# Side-chain changes in a minibinder against a Photobacterium GAF domain protein

The target was a GAF domain-containing protein from Photobacterium, possibly a single domain of it. Its binding site was a helical surface on which hydrophobic side chains lay among charged and polar ones.

Target sequence: MHTEYSESENVIRRLNEIAQLYDKGFDAQMNALIQLGLERFNLDIGILAQVEGDTYTIRHCICPEHMPLMPGNQFEFGMTYCAVTCESNGVVAVEHVGNSDILGSHPAYRHFGLESYIAIPIHVGGVTWGTLNFSSPAPYPRAFKDIDTDTLQLMASWIETELVRRMQENER

Starting 64-residue minibinder: MKIRELLRRIGNLDPTNPSVQTVARLVRKIAAGGLDTEVSDDFYETIKNILRRQLPPEEFEKFL

Folding the sequences together gives this model.
């Protein structure tokens, strides 16, 4: 079987497995989605974060024990790589931040030392809601490929749809 | 079903929808092995389930 064929089929099947968790609640789905991304990208940190004004709030995350990020943790938006991601309005994929024109001079690099980063903005109703992002302190050992960015795009589209659906259901 | 037919059905959908675009790209990578390649019923159901979740019902009906 062709390698690209096997990868494409695997991405599609894994996303469908997550979709079947909808009756376990949004938190379970987001944890599974972030876990899929960490496994797929072989990265250490996965975050779904909301941006409100200048505030970046972690809504869901999986990270190493020594980096105790938790839902509810807040950061200044401009001090995160995600400010660049939201401005780009598309996938940002950087294998080695220290060598990158886009992120290498960003204050977050000096503060956090993350060398690999792949991220996409999340939009709700045409407005930036936040980002889905994955990162590691080590440089990425290969180039990010179309399969990586397509996987991230499909994950983002799935999140956007679920956010809209839940907003419509959560009337108060 | 053949990849050719799966691509034809995806082609009935809104080409500006990001989920449609991404699914189309992934299926085209599979189609590089030939348009007469058969997809399993299980794989077709997987694509169908993803599209059902990502599309409004009236748009999804165009896939069927």
């Amino acid at each position: 079987m062709h390698t690209e064929y096997s990868e494409s089929e695997n991405v599609i099947r894994r996303l469908n497995e997550i979709a079947q968790l909808y009756d376990k609640g949004f938190d379970a789905q987001m944890n599974a989605l972030i876990q899929l991304g960490l496994e797929r990208f072989n990265l250490d940190i996965g975050i779904l974060a909301q941006v409100e004004g200048d505030t970046y709030t972690i809504r869901h995350c999986i990270c190493p024990e020594h980096m105790p990020l938790m839902p509810g943790n807040q950061f200044e938006f401009g001090m995160t790589y995600c400010a660049v991601t939201c401005e780009s309005n598309g996938v940002v994929a950087v294998e080695h931040v220290g060598n990158s024109d886009i992120l290498g001079s960003h204050p977050a690099y000096r503060h956090f030392g993350l060398e690999s980063y792949i991220a996409i903005p999340i939009h709700v109703g045409g407005v930036t809601w936040g980002t889905l992002n994955f990162s590691s302190p080590a440089p990425y050992p290969r180039a990010f490929k179309d399969i990586d960015t397509d996987t991230l795009q499909l994950m983002a589209s799935w999140i956007e749809t679920e956010l809209v659906r839940r907003m419509q259901e959560n009337e108060r | 079903m053949k990849i050719r037919e799966l691509l034809r059905r995806i082609g009935n959908l809104d080409p500006t929808n990001p989920s449609v675009q991404t699914v189309a790209r992934l299926v085209r990578k599979i189609a590089a092995g030939g348009l007469d390649t058969e997809v399993s019923d299980d794989f077709y159901e997987t694509i169908k389930n993803i599209l059902r979740r990502q599309l409004p019902p009236e748009e999804f009906e165009k896939f069927l």

All structures, and every judgment of whether a change strengthened, weakened or maintained binding, came from computation and were not measured. Each candidate was made by changing the best binder so far, called the baseline, and was compared with it.

## The binding faces of helices 2 and 3

The first candidate combined R25M with D42L, and its predicted affinity was lower. Binder R25, in helix 2, had formed a salt bridge with target D150, and binder D42, in helix 3, another with target R13. Nonpolar side chains cannot pair with these charges, a likely cause of the loss, although the complex was not modelled reliably and the changes were not separated.

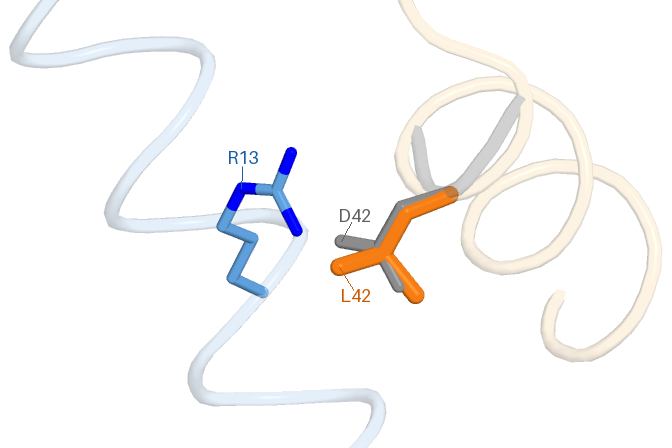
D42L near target R13, with the candidate overlaid on the baseline pose, the old side chain in gray, the new one in orange and the target residue in blue. These views use one predicted model apiece and draw its polar contacts as dashes; the text follows the consensus of the predictions, so the two can differ.

S19N, in helix 2, left predicted affinity about the same. The serine had only grazed target S157, and the placement of the asparagine was uncertain. Another fairly small, neutral side chain appeared to be tolerated, but the baseline kept serine.

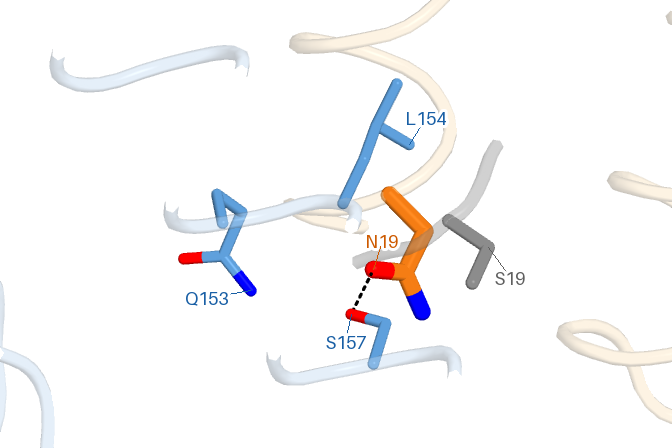
S19N beside target Q153, L154 and S157.

I30F was expected neither to help nor to hurt. The isoleucine, farther along helix 2, had rested against target Y5 and S8. Phenylalanine preserved the hydrophobic character, but no dependable model showed its contacts, and it was not adopted.

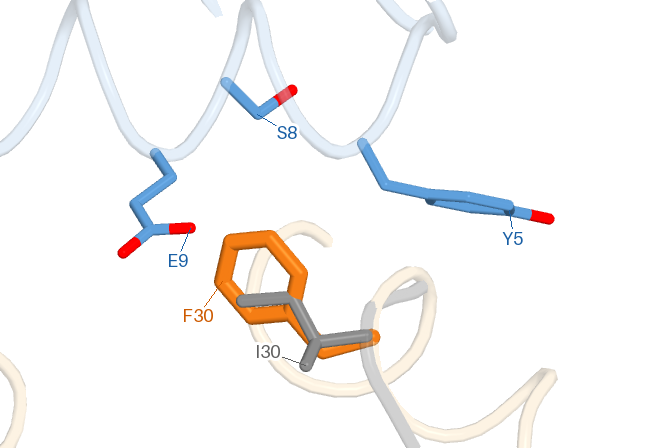
I30F with target Y5, S8 and E9.

With D41E, predicted affinity was essentially unchanged. Binder D41, in helix 3, had no persistent contact with the target, so a longer side chain of the same charge probably had little to alter. This candidate's pose was also uncertain, and the starting design remained the baseline.

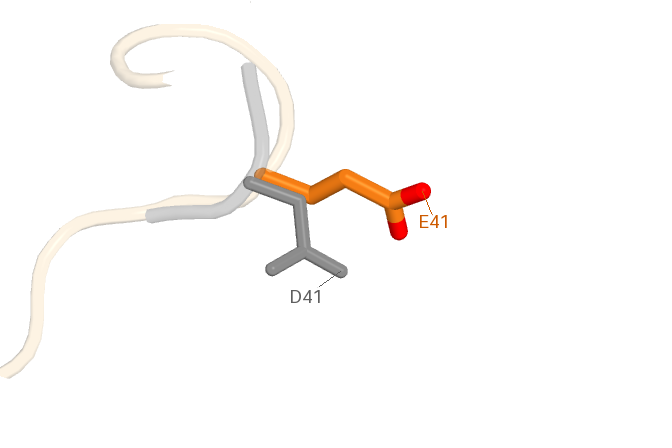
D41E, with no target residue near enough to be drawn.

T46A gave a much higher predicted affinity and became the baseline. The threonine, in helix 3, had lain against target I12, R13 and N16, whereas the alanine touched only N16. Hydrogen bonds appeared from binder S40 to target R13 and from binder N49 to target N16. Removing a branched side chain may have let these neighbors settle against the target, and alanine also suits a helix better than threonine does.

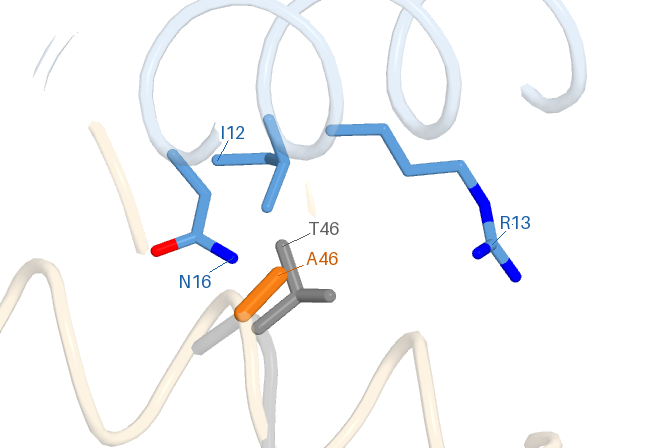
T46A facing target I12, R13 and N16.

D42Q was expected to hurt and was not kept. The salt bridge to target R13 disappeared, and the glutamine found no lasting partner. Binder S40 also lost its hydrogen bond to that arginine, and binder Q54 its packing against target T161. Since glutamine is polar but neutral, the negative charge may have been what held the arginine in place.

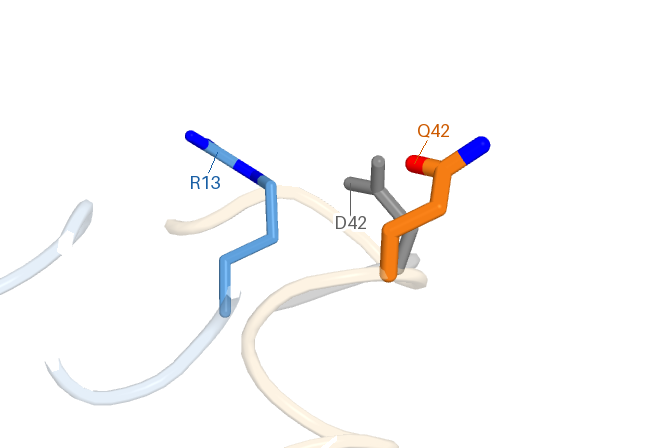
D42Q near target R13.

## Toward the ends of helix 2

Predicted affinity was higher with I30M, which was carried forward. The methionine kept the contacts with target Y5 and S8 and also reached E9. Binder L26 gained a backbone hydrogen bond with target S8, while binder Q54 lost its packing against target T161. A flexible, unbranched side chain plausibly followed this surface better than isoleucine or phenylalanine.

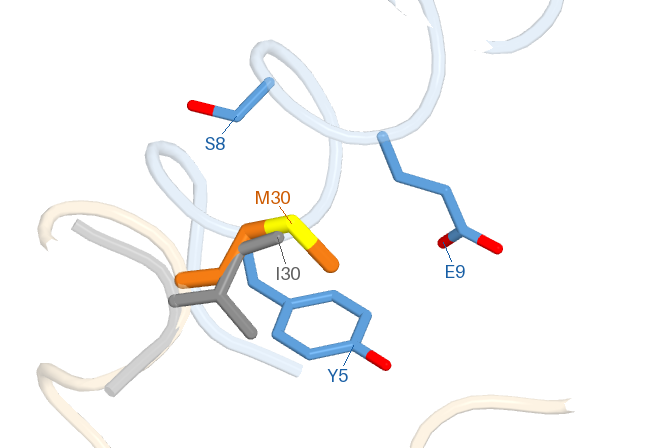
I30M alongside target Y5, S8 and E9.

Together, P18V and K29M were expected to help, and both entered the baseline. The proline had only brushed target Q153 and S157, whereas the valine packed against Q153. At binder position 29, a salt bridge to target D150 gave way to packing against D146, I147 and D150.

Binder T22 gained contact with target Q153 and binder Q54 regained its packing against target T161, while binder L26 and M30 lost target I12 and Y5, respectively. The new packing may have outweighed the lost charge pair, but neither change could be credited alone.

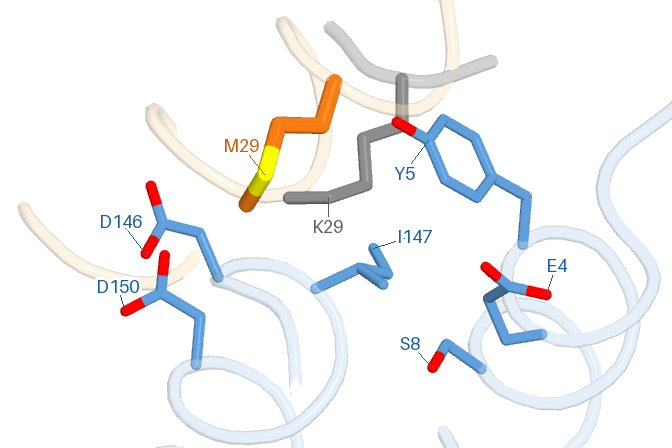
K29M among target residues including D146, I147 and D150.

## The hydrophobic center and the flanks of helix 3

The candidate carrying L26H and I47W had a much lower predicted affinity. Binder L26 had packed against target D150 and L154, but the histidine instead lay against target S8 and I147, hydrogen bonding to the serine. The tryptophan touched target I12, as the isoleucine had. Binder T22, M29 and M30 each lost some packing, suggesting that polarity at position 26, bulk at position 47, or both had displaced helix 2.

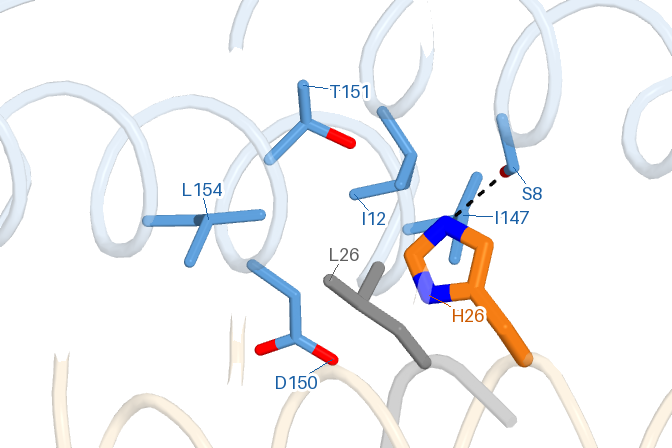
L26H surrounded by target S8, I12, I147, D150, T151 and L154.

D42P with R53Y lowered predicted affinity. In this baseline, binder D42 made only marginal contact with target R13, and the proline made none that persisted. Binder R53 had packed against target W158 and T161, hydrogen bonded to the W158 backbone and formed a salt bridge with target E162, despite the nearby positive charge of target R165.

The tyrosine kept that packing and engaged target R165, but lost the bond to W158 and offered E162 only a hydrogen bond. Binder Q54 also lost its bond to the backbone of target S157. Either the missing salt bridge or a proline disturbing helix 3 could have been responsible.

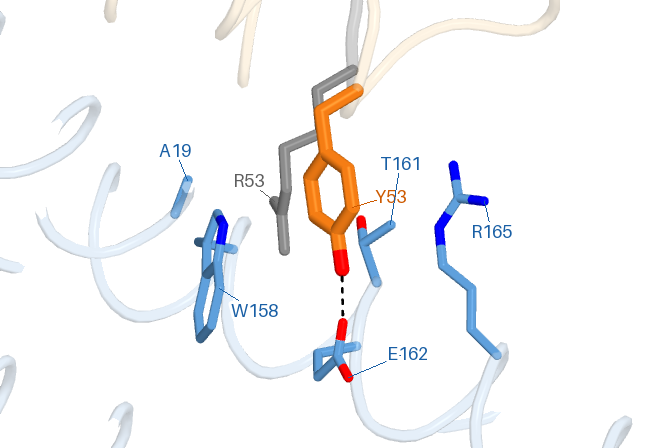
R53Y with target A19, W158, T161, E162 and R165.

## The surface around target D150 and L154

S19E was expected to hurt greatly. Binder S19 had been just within reach of target S157, and the glutamate candidate could not be placed reliably. Added length or negative charge may have been unwelcome beside an already acidic target helix, but no modelled contacts confirmed this.

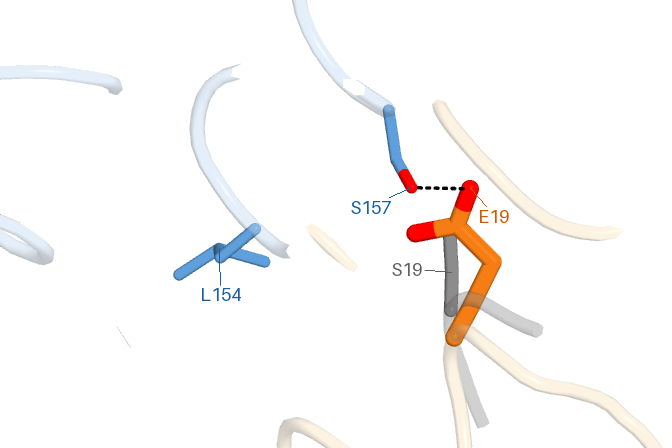
S19E next to target L154 and S157.

Predicted affinity was far lower when L26G was paired with I50R. Binder L26 had covered target D150 and L154, and binder I50 the hydrophobic patch of target I12, L15 and L154. No trustworthy pose emerged. Glycine would remove packing and could loosen the helix, while arginine would bring a charge into a nonpolar patch, so either change might have caused the drop.

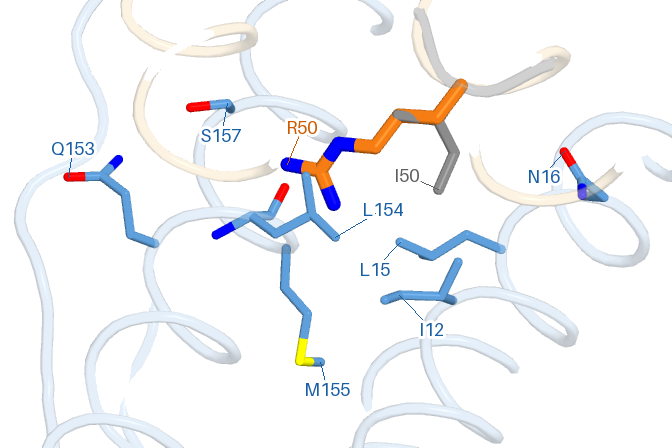
I50R overlaid on the baseline pose, near target residues including I12, L15 and L154.

L26K alone also gave a much lower predicted affinity. The lysine's contacts could not be established, but it put a charge where leucine had packed against target D150 and L154. The nearby aspartate apparently did not compensate, consistent with a need for a nonpolar side chain at binder position 26.

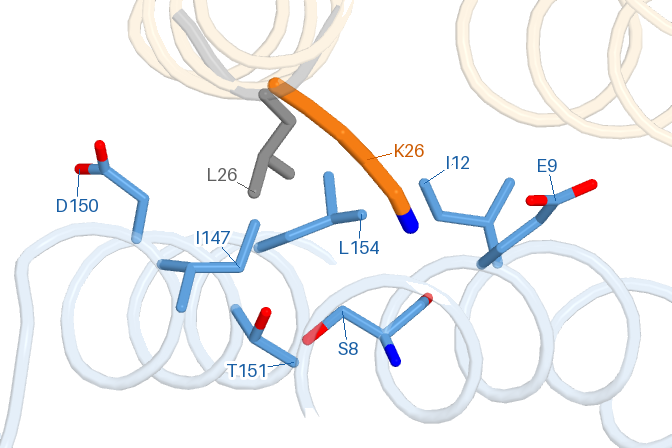
L26K overlaid on the baseline pose, amid target residues including I12, I147, D150 and L154.

For T22H, predicted affinity fell sharply. The threonine had fitted against target D150, Q153 and L154. The histidine hydrogen bonded to D150 and Q153 but no longer touched L154, and binder V18 and L26 lost their packing against target Q153 and D150, respectively. The ring probably disturbed a close fit that new hydrogen bonds could not replace.

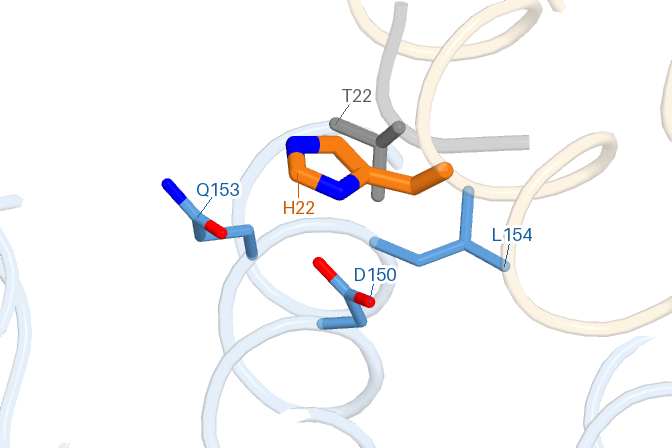
T22H facing target D150, Q153 and L154.

The combination of R25H and E45N was expected to hurt substantially. The histidine touched target D146 and I147, but replaced the arginine's salt bridge to D150 with a hydrogen bond, and binder T22, L26 and M29 each lost packing. Binder position 45 had no stable target contact before or after. The lost salt bridge was therefore the likelier cause, in line with the earlier R25M candidate, though position 25 was never changed alone.

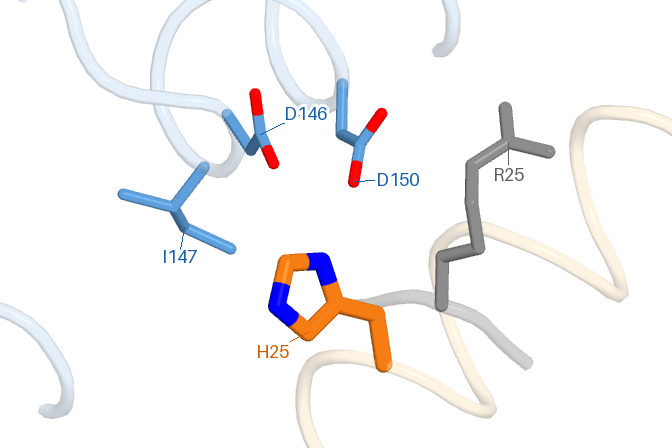
R25H beside target D146, I147 and D150.

## The rim of the helix 2 interface

S19Y produced a far lower predicted affinity. Where the serine had scarcely met target S157, the tyrosine packed against both L154 and S157. At the other end of the helix, binder M30 and A32 gained contact with target Y5 and M1, respectively, and binder M29 lost target D146. These contacts did not explain so large a loss. Taken with S19N and S19E, the result suggested limited room at position 19, although asparagine had been tested on an earlier baseline.

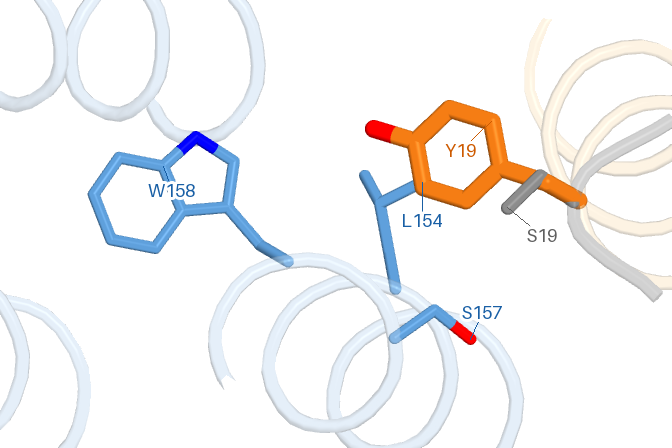
S19Y with target L154, S157 and W158.

M30F made no appreciable difference to predicted affinity, and methionine was retained. The phenylalanine kept the contacts with target S8 and E9 and added Y5 and I12, so a wider footprint did not itself improve the prediction. Phenylalanine had earlier matched isoleucine, which methionine then surpassed, so preferences here may have depended on the rest of the binder.

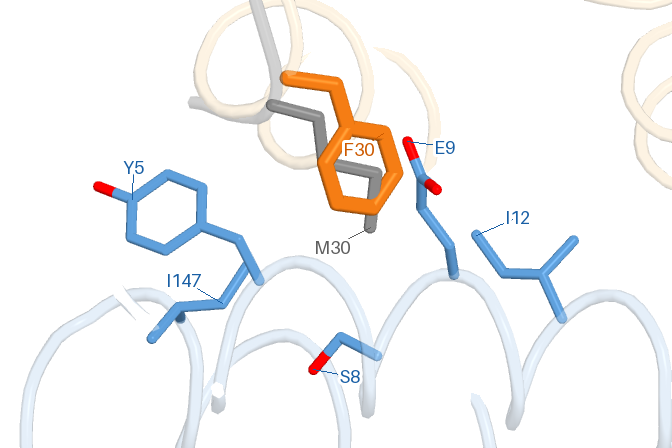
M30F among target Y5, S8, E9, I12 and I147.

## The whole interface

The best design carried T46A, I30M, P18V and K29M. Its predicted affinity was much higher than that of the starting design, and its interface was modelled with confidence.

Final sequence: MKIRELLRRIGNLDPTNVSVQTVARLVRMMAAGGLDTEVSDDFYEAIKNILRRQLPPEEFEKFL

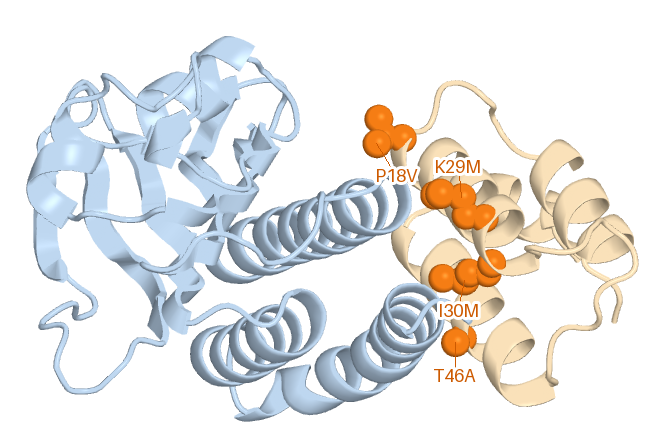
The final complex, with the target in pale blue, the binder in pale orange and the side chains that differ from the start as orange spheres.

The predictions favored a nonpolar center, with binder L26, F43, I47 and I50 covering target I12, L15 and L154, and compact residues beside it at binder S19, T22 and A46. Along helix 2, they favored hydrophobic packing from V18 and M29, tested as a pair, and methionine or phenylalanine at position 30.

Around that center, they favored complementary charges: binder R25 opposite target D150, binder D42 near target R13, and binder R53 opposite target E162, though only D42 was tested in isolation. Binder S40 and Q54 added hydrogen bonds. The predictions argued against removing those charges, putting polar or charged side chains in the center, and placing long or bulky ones at positions 19 and 22, even where they made new contacts.